Side-chain swaps in a nanobody against a TusA-related sulfurtransferase

The nanobody covers a mostly helical surface, with an adjoining loop, on a TusA-related sulfurtransferase from Aquificota. All structures and outcomes here come from computation, and none is measured by experiment.

Target sequence: MAENLENINPDIVHDATGTYCPIPITELAKVVKQAKTGQIIELQADDEGAIQDVPAWCETTGNEYLGYIDEDGLLRFFVRKTQE

Starting nanobody: DVQLQESGGGLVQAGGSLRLSCAASGSTSGIFMMGWWRQAPGKEREFVARIYIGGNTYLADSVKGRFTISIDSAENTLALQMNRLKPEDTAVYYCFAVDEDAYWGQGTQVTVSS

A model of the two together, with the target as the first chain:
């Protein structure tokens, strides 16, 4: 588990709010593909399904899931690219 | 590209069962998730269920305990087992699959009569 998520300074912030499964995940995949190895991505979503989808995507792809923050329905997911 | 073809829809009495299938073809090796949406006449599309390549499943509350989602990796076939069907389950059911992009089938009609 990452340390305090509120202290993470993401390299890329991507807004996927207003979308539903599977769109937040396809957006995450595209952003991570373009990121440099080691960079941290914050994916913003409001689809509750993403709470389970994002860690599952990270496990499948080998990228690091750092966790999420729920700010009154705004879900801020933090992922570190660890694969090329 | 991935192509999806649903089958198994039809007319069934309330309380009955039906099994939908979705065959995936084309460039399927990158798929990590598949699932079902449905749309009843005059209503918004509704998520039904999804399954990850590792076997974890997620079902909407409205179908939990009645529907089961599974994948036959040997056949690249997604299935939705629908038990204890209700008239409110009447809808066109759409299969979807996800790799870096999302793919949808054309739908199969399920009609549940009372």
């Amino acid at each position: 588990m990452a340390e305090n998520l509120e202290n993470i300074n993401p390299d890329i912030v991507h807004d996927a709010t207003g979308t539903y499964c599977p769109i937040p995940i396809t957006e995450l995949a595209k952003v991570v593909k373009q990121a440099k190895t080691g960079q941290i991505i914050e994916l913003q979503a409001d689809d509750e399904g993403a709470i389970q989808d994002v860690p599952a995507w990270c496990e499948t792809t080998g990228n690091e899931y750092l966790g999420y923050i729920d700010e009154d329905g705004l879900l801020r997911f933090f992922v570190r690219k660890t694969q090329e | 590209d991935v192509q999806l073809q649903e089958s198994g829809g039809g007319l069934v009495q309330a309380g009955g069962s039906l099994r939908l299938s979705c065959a995936a073809s084309g460039s399927t090796s990158g798929i990590f998730m598949m699932g079902w949406w449905r749309q009843a006449p005059g209503k918004e599309r509704e998520f039904v269920a999804r399954i990850y390549i590792g076997g974890n499943t997620y079902l909407a509350d409205s179908v939990k305990g009645r529907f089961t989602i599974s994948i036959d990796s040997a056949e690249n076939t997604l299935a939705l087992q629908m038990n204890r069907l209700k008239p409110e389950d009447t809808a066109v059911y759409y299969c979807f699959a996800v790799d870096e992009d999302a793919y949808w089938g054309q739908g199969t009609q399920v009609t549940v009569s009372s």

Numbering runs sequentially along each chain, without an antibody scheme. Target residues are always marked as such, and all others belong to the nanobody. Each variant is made from and compared with the parent, the best design so far.

1. Problem: What is the predicted net effect of Tyr58→Phe on binding? Solution: Essentially none. This CDR2 ring only grazes target Gln52, with or without its hydroxyl, so that group seems to contribute little.

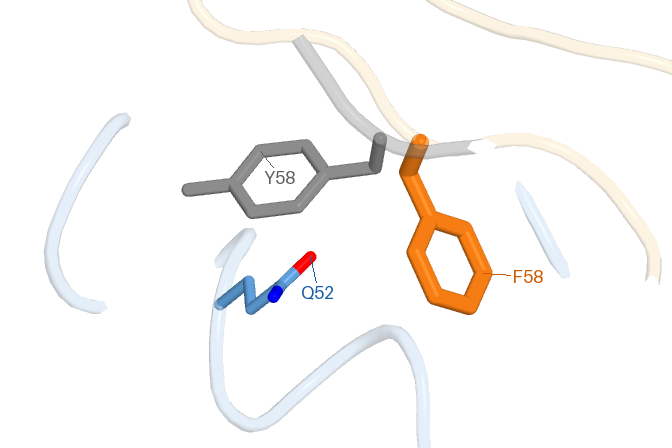
Tyr58→Phe beside target Gln52, with the old side chain gray, the new one orange and target residues blue. Each close-up shows one of several predicted models, with close polar atoms joined by dashes; the text counts only contacts that most of the models share.

2. Problem: Does Phe96→Tyr improve predicted recognition of the target? Solution: No, it is about the same. In CDR3, Phe96 rests against target Cys21 and Pro22, whereas Tyr only brushes that cysteine. Met33 and Trp104 also lose contacts with this loop, so the contacts leave the even result unexplained.

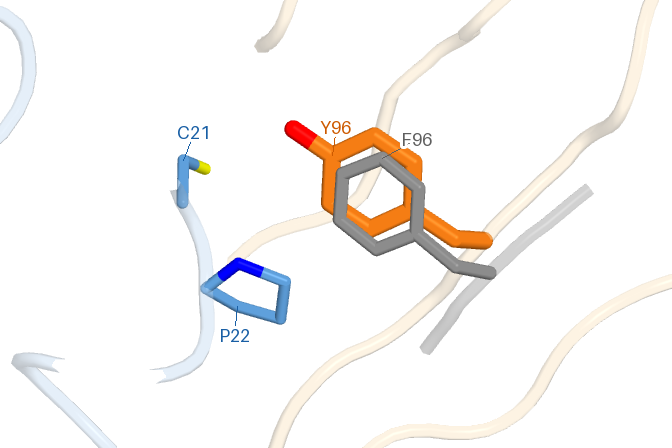
Phe96→Tyr with target Cys21 and Pro22.

3. Problem: Briefly, Tyr52→Lys + Tyr58→Asn and predicted binding? Solution: The pair impairs it. In the parent's CDR2, Tyr52 hydrogen-bonds to target Asp53 and lies against target Ala56. The variant cannot be placed reliably on the target, so its contacts are unknown, and neither swap can be blamed alone.

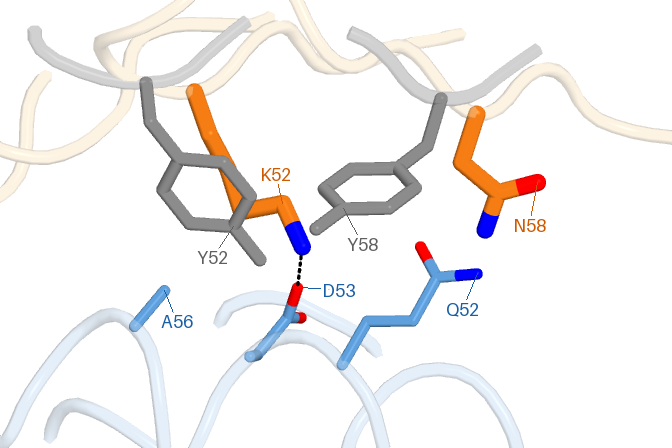
Tyr52→Lys + Tyr58→Asn with target Gln52, Asp53 and Ala56.

4. Problem: What net change in binding is expected from Tyr52→Thr? Solution: Little or none. The short threonine makes no lasting contact, and Arg50 loses its hydrogen bond to the backbone of target Gly49. New packing, Met33 against target Asp53 and Tyr58 against target Gly49, may compensate.

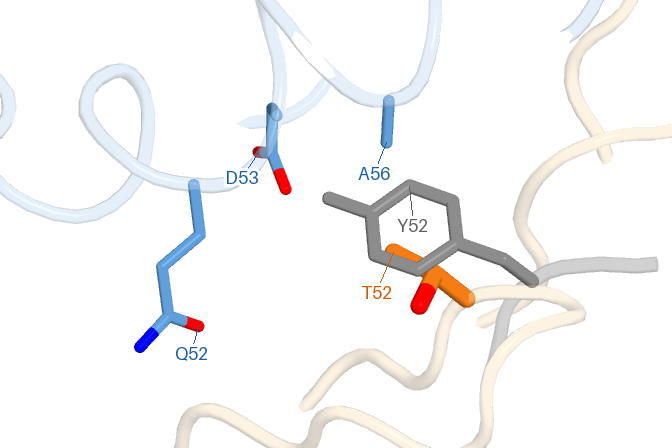
Tyr52→Thr with target Gln52, Asp53 and Ala56.

5. Problem: Does Tyr52→Phe confer better modelled recognition? Solution: Yes, by a large margin, and this variant becomes the parent. The ring gives up its hydrogen bond but still touches target Asp53 and Ala56, and now reaches target Trp57 and Thr60. Shedding the hydroxyl probably lets it settle into this largely nonpolar patch. Nearby, Asn56 gains contact with target Ala56, while Arg50 loses its backbone hydrogen bond.

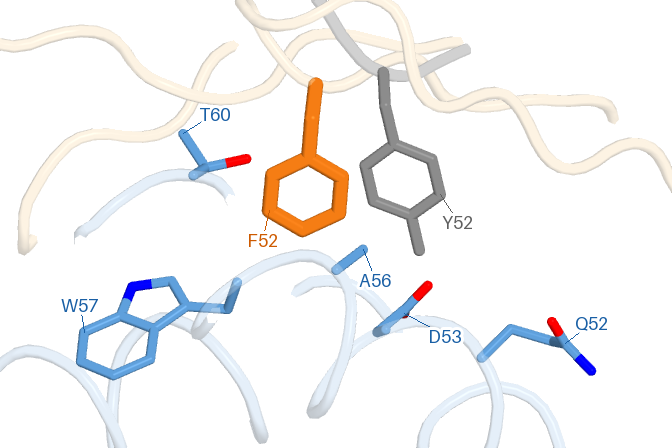
Tyr52→Phe with target Gln52, Asp53, Ala56, Trp57 and Thr60.

6. Problem: In short, Arg50→Leu and computed binding? Solution: The swap impairs it severely. Arg50, in CDR2, forms a salt bridge with target Asp53, whereas leucine merely skims that residue and target Cys21. Asn56 and Phe96 lose packing too. Leaving the carboxylate without a positive partner is the likely cost.

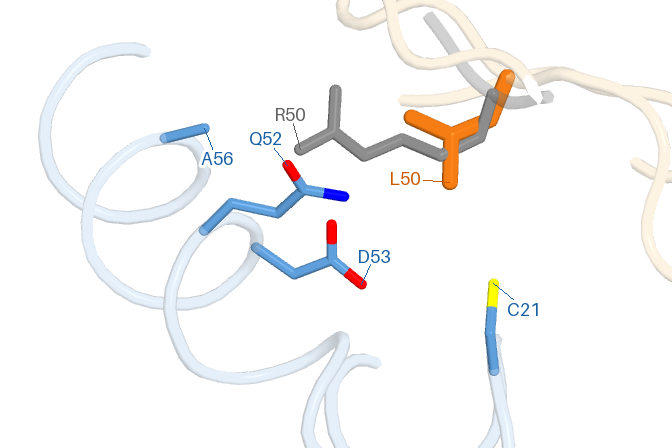
Arg50→Leu with target Cys21, Gln52, Asp53 and Ala56.

7. Problem: What is the predicted net effect of Glu100→Asp? Solution: No real change, so the parent stays. The shorter CDR3 acid keeps the salt bridge to target Lys33, and its packing shifts from target Lys30 and Lys33 to target Ala29 and Lys30. Either length apparently serves.

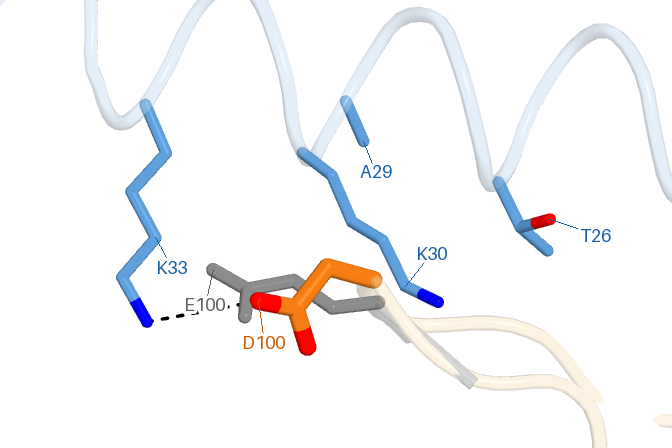
Glu100→Asp with target Thr26, Ala29, Lys30 and Lys33.

8. Problem: Is Gly54→Asn expected to improve recognition? Solution: No, it is unaffected. Where the CDR2 glycine has no stable contact, asparagine hydrogen-bonds to target Thr60, and Ile53 joins it against that residue. Such a bond may do little more than replace one with water.

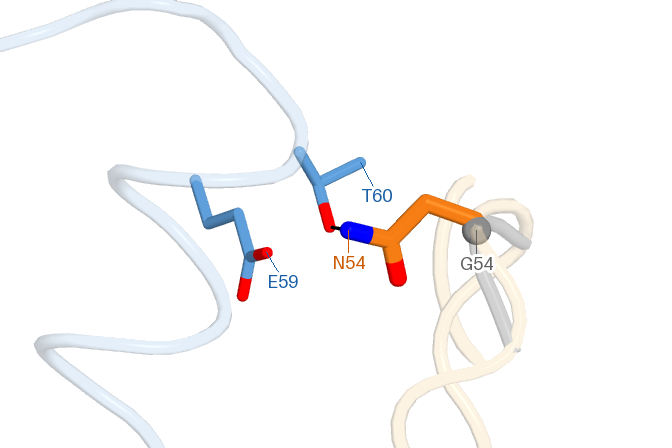
Gly54→Asn with target Glu59 and Thr60.

9. Problem: Briefly, Arg50→Tyr + Phe52→Tyr and predicted binding? Solution: The pair impairs it greatly, and no dependable bound arrangement emerges. The variant removes the charge facing target Asp53 and restores the hydroxyl at position 52. Earlier variants suggest that both could hurt, but their shares are unknown.

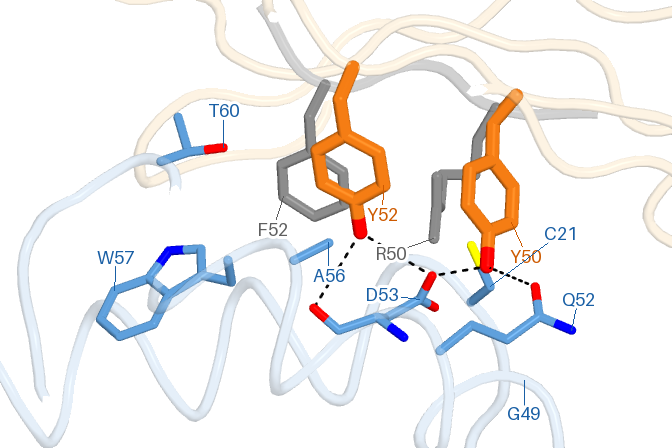
Arg50→Tyr + Phe52→Tyr with target Cys21, Gly49, Gln52, Asp53, Ala56, Trp57 and Thr60.

10. Problem: What net effect on modelled binding follows from Phe52→Val + Ala102→Tyr? Solution: A large loss. Valine keeps only a faint touch on target Ala56, giving up the ring's broad contact. In CDR3, Tyr102 leans on target Thr26, which alanine hardly reaches. The missing ring is a plausible cause, though the swaps are not tested separately.

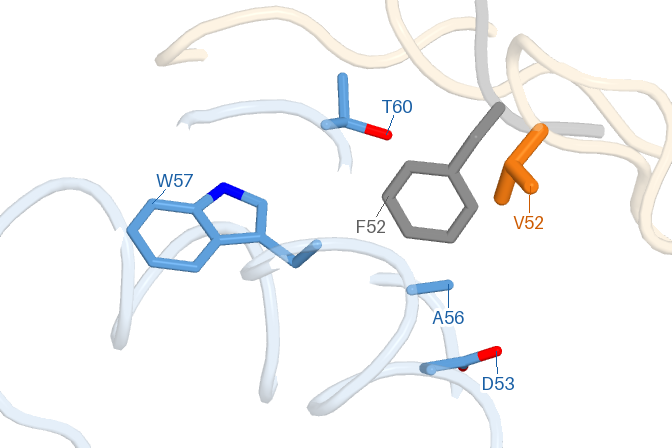
Phe52→Val with target Asp53, Ala56, Trp57 and Thr60.

11. Problem: Does Tyr58→Arg + Glu100→Asp improve predicted recognition? Solution: Yes, greatly, and both swaps pass into the new parent. Arg58 keeps tyrosine's contact with target Gln52, extends to target Gly49 and joins Arg50 in pairing with target Asp53. Asp100 retains the bridge to target Lys33. Since Glu100→Asp alone is neutral in variant 7, the arginine probably supplies the gain.

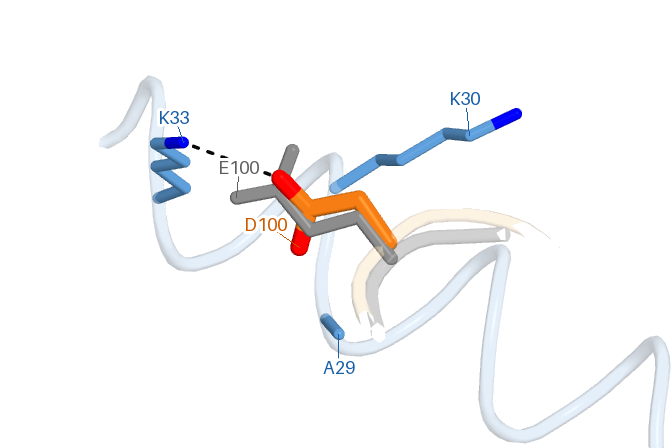
Glu100→Asp with target Ala29, Lys30 and Lys33.

12. Problem: In short, Phe32→Leu and computed binding? Solution: The swap improves it, and this variant becomes the parent. In CDR1, Phe32 lies against target Ile25, Ala29 and Trp57. Leucine instead meets target Thr60, as Ile53 now does too. The contacts do not readily explain the gain, though the bulky ring may hinder the seating of CDR2.

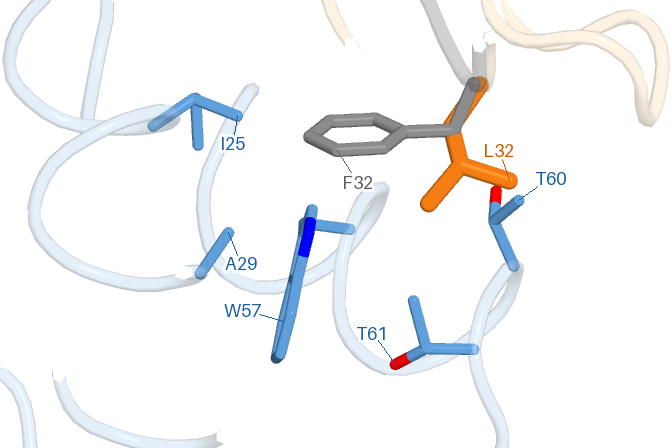
Phe32→Leu with target Ile25, Ala29, Trp57, Thr60 and Thr61.

13. Problem: What is the expected net effect of Leu32→Thr on binding? Solution: About none. Threonine also rests against target Thr60, and Phe52 regains contact with target Asp53. This position seems to accept a smaller, more polar side chain.

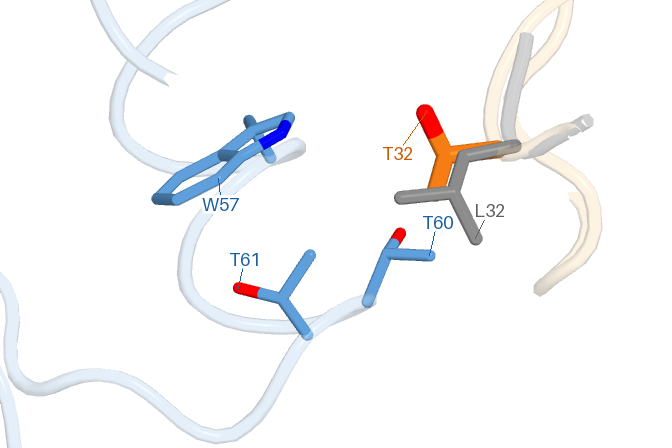
Leu32→Thr with target Trp57, Thr60 and Thr61.

14. Problem: Does Leu32→Phe + Asn56→Arg confer better predicted recognition? Solution: No, it worsens sharply. Phe32 leaves target Thr60 and returns to target Ile25, Ala29 and Trp57. In CDR2, Arg56 keeps the contact with target Ala56 and adds a salt bridge to target Glu59. Undoing variant 12 probably explains part of the loss, but the arginine's own effect is not isolated.

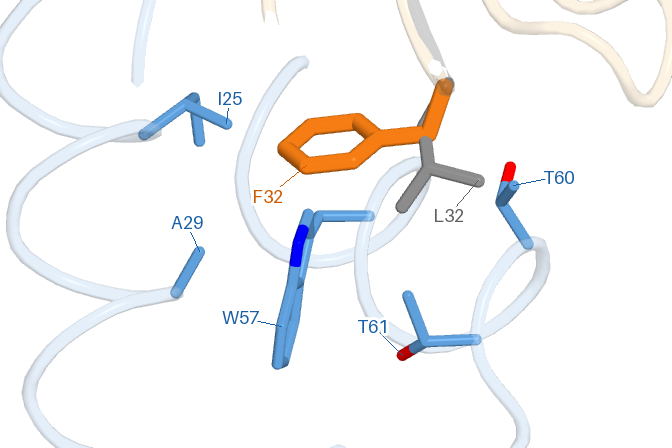
Leu32→Phe with target Ile25, Ala29, Trp57, Thr60 and Thr61.

15. Problem: Briefly, Leu32→Arg + Asp101→Ser and modelled binding? Solution: No appreciable effect. Arg32 keeps the contact with target Thr60, while Ser101, in CDR3, trades a salt bridge to target Lys30 for glancing contact. That bridge may be dispensable, unless the arginine offsets its loss.

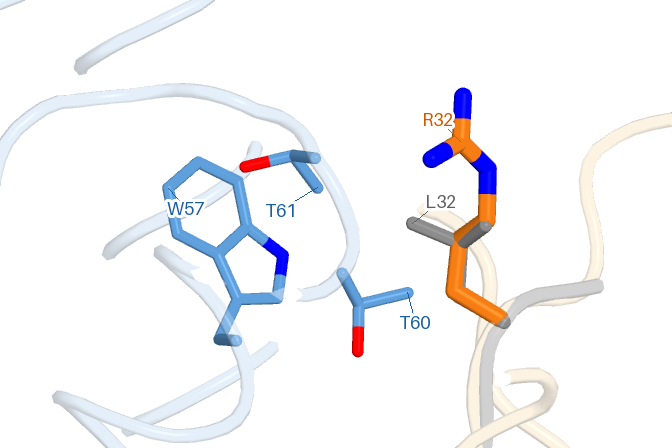
Leu32→Arg with target Trp57, Thr60 and Thr61.

16. Problem: What is the predicted net effect of Arg50→Leu + Asp100→Met? Solution: Roughly none. The salt bridges from these positions to target Asp53 and Lys33 disappear. Met100 lies along target Ala29, Lys30 and Lys33, and Asn56 hydrogen-bonds to target Glu59. Unlike in variant 6, Arg58 is present to pair with target Asp53, which may make Leu50 tolerable, although methionine's packing could also compensate.

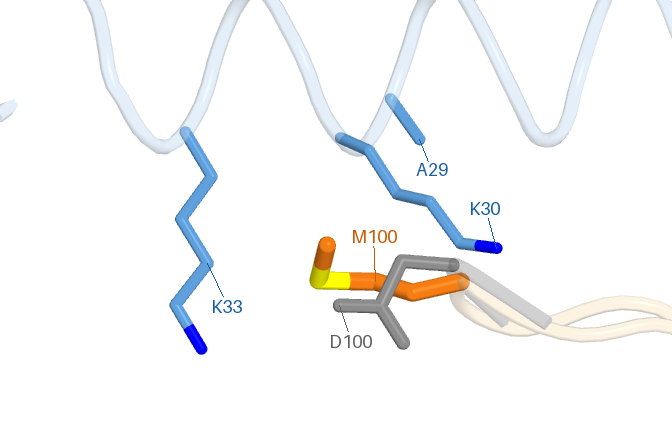
Asp100→Met with target Ala29, Lys30 and Lys33.

The best design is variant 12, carrying Phe32→Leu + Tyr52→Phe + Tyr58→Arg + Glu100→Asp. It is predicted to bind far better than the start, with a confidently modelled interface.

Final nanobody: DVQLQESGGGLVQAGGSLRLSCAASGSTSGILMMGWWRQAPGKEREFVARIFIGGNTRLADSVKGRFTISIDSAENTLALQMNRLKPEDTAVYYCFAVDDDAYWGQGTQVTVSS

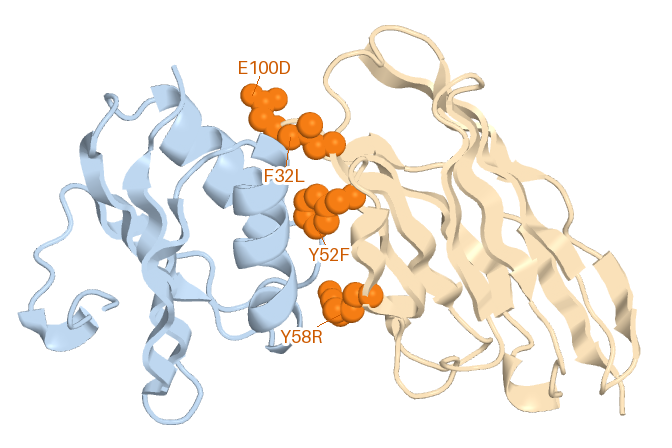
The final complex, with the target pale blue, the nanobody pale orange and side chains that differ from the start as orange spheres.

The predictions favor a binder anchored by CDR2, with phenylalanine at position 52 against target Ala56, Trp57 and Thr60, and arginines at 50 and 58 facing target Asp53. At position 32, leucine is preferred to phenylalanine, and threonine does about as well. Met33, Trp37, Phe47, Phe96, Val98 and Trp104 provide a hydrophobic cover for the target loop from Tyr20 to Pro22, though only Phe96 among them is varied. Acids at 100 and 101 pair with target Lys33 and Lys30, but appear replaceable in the combinations tried.

The predictions argue against tyrosine or a small side chain at 52, phenylalanine at 32, and leaving target Asp53 without a positive partner. Extra polar contacts with target Glu59 or Thr60 bring no evident benefit in the variants that make them.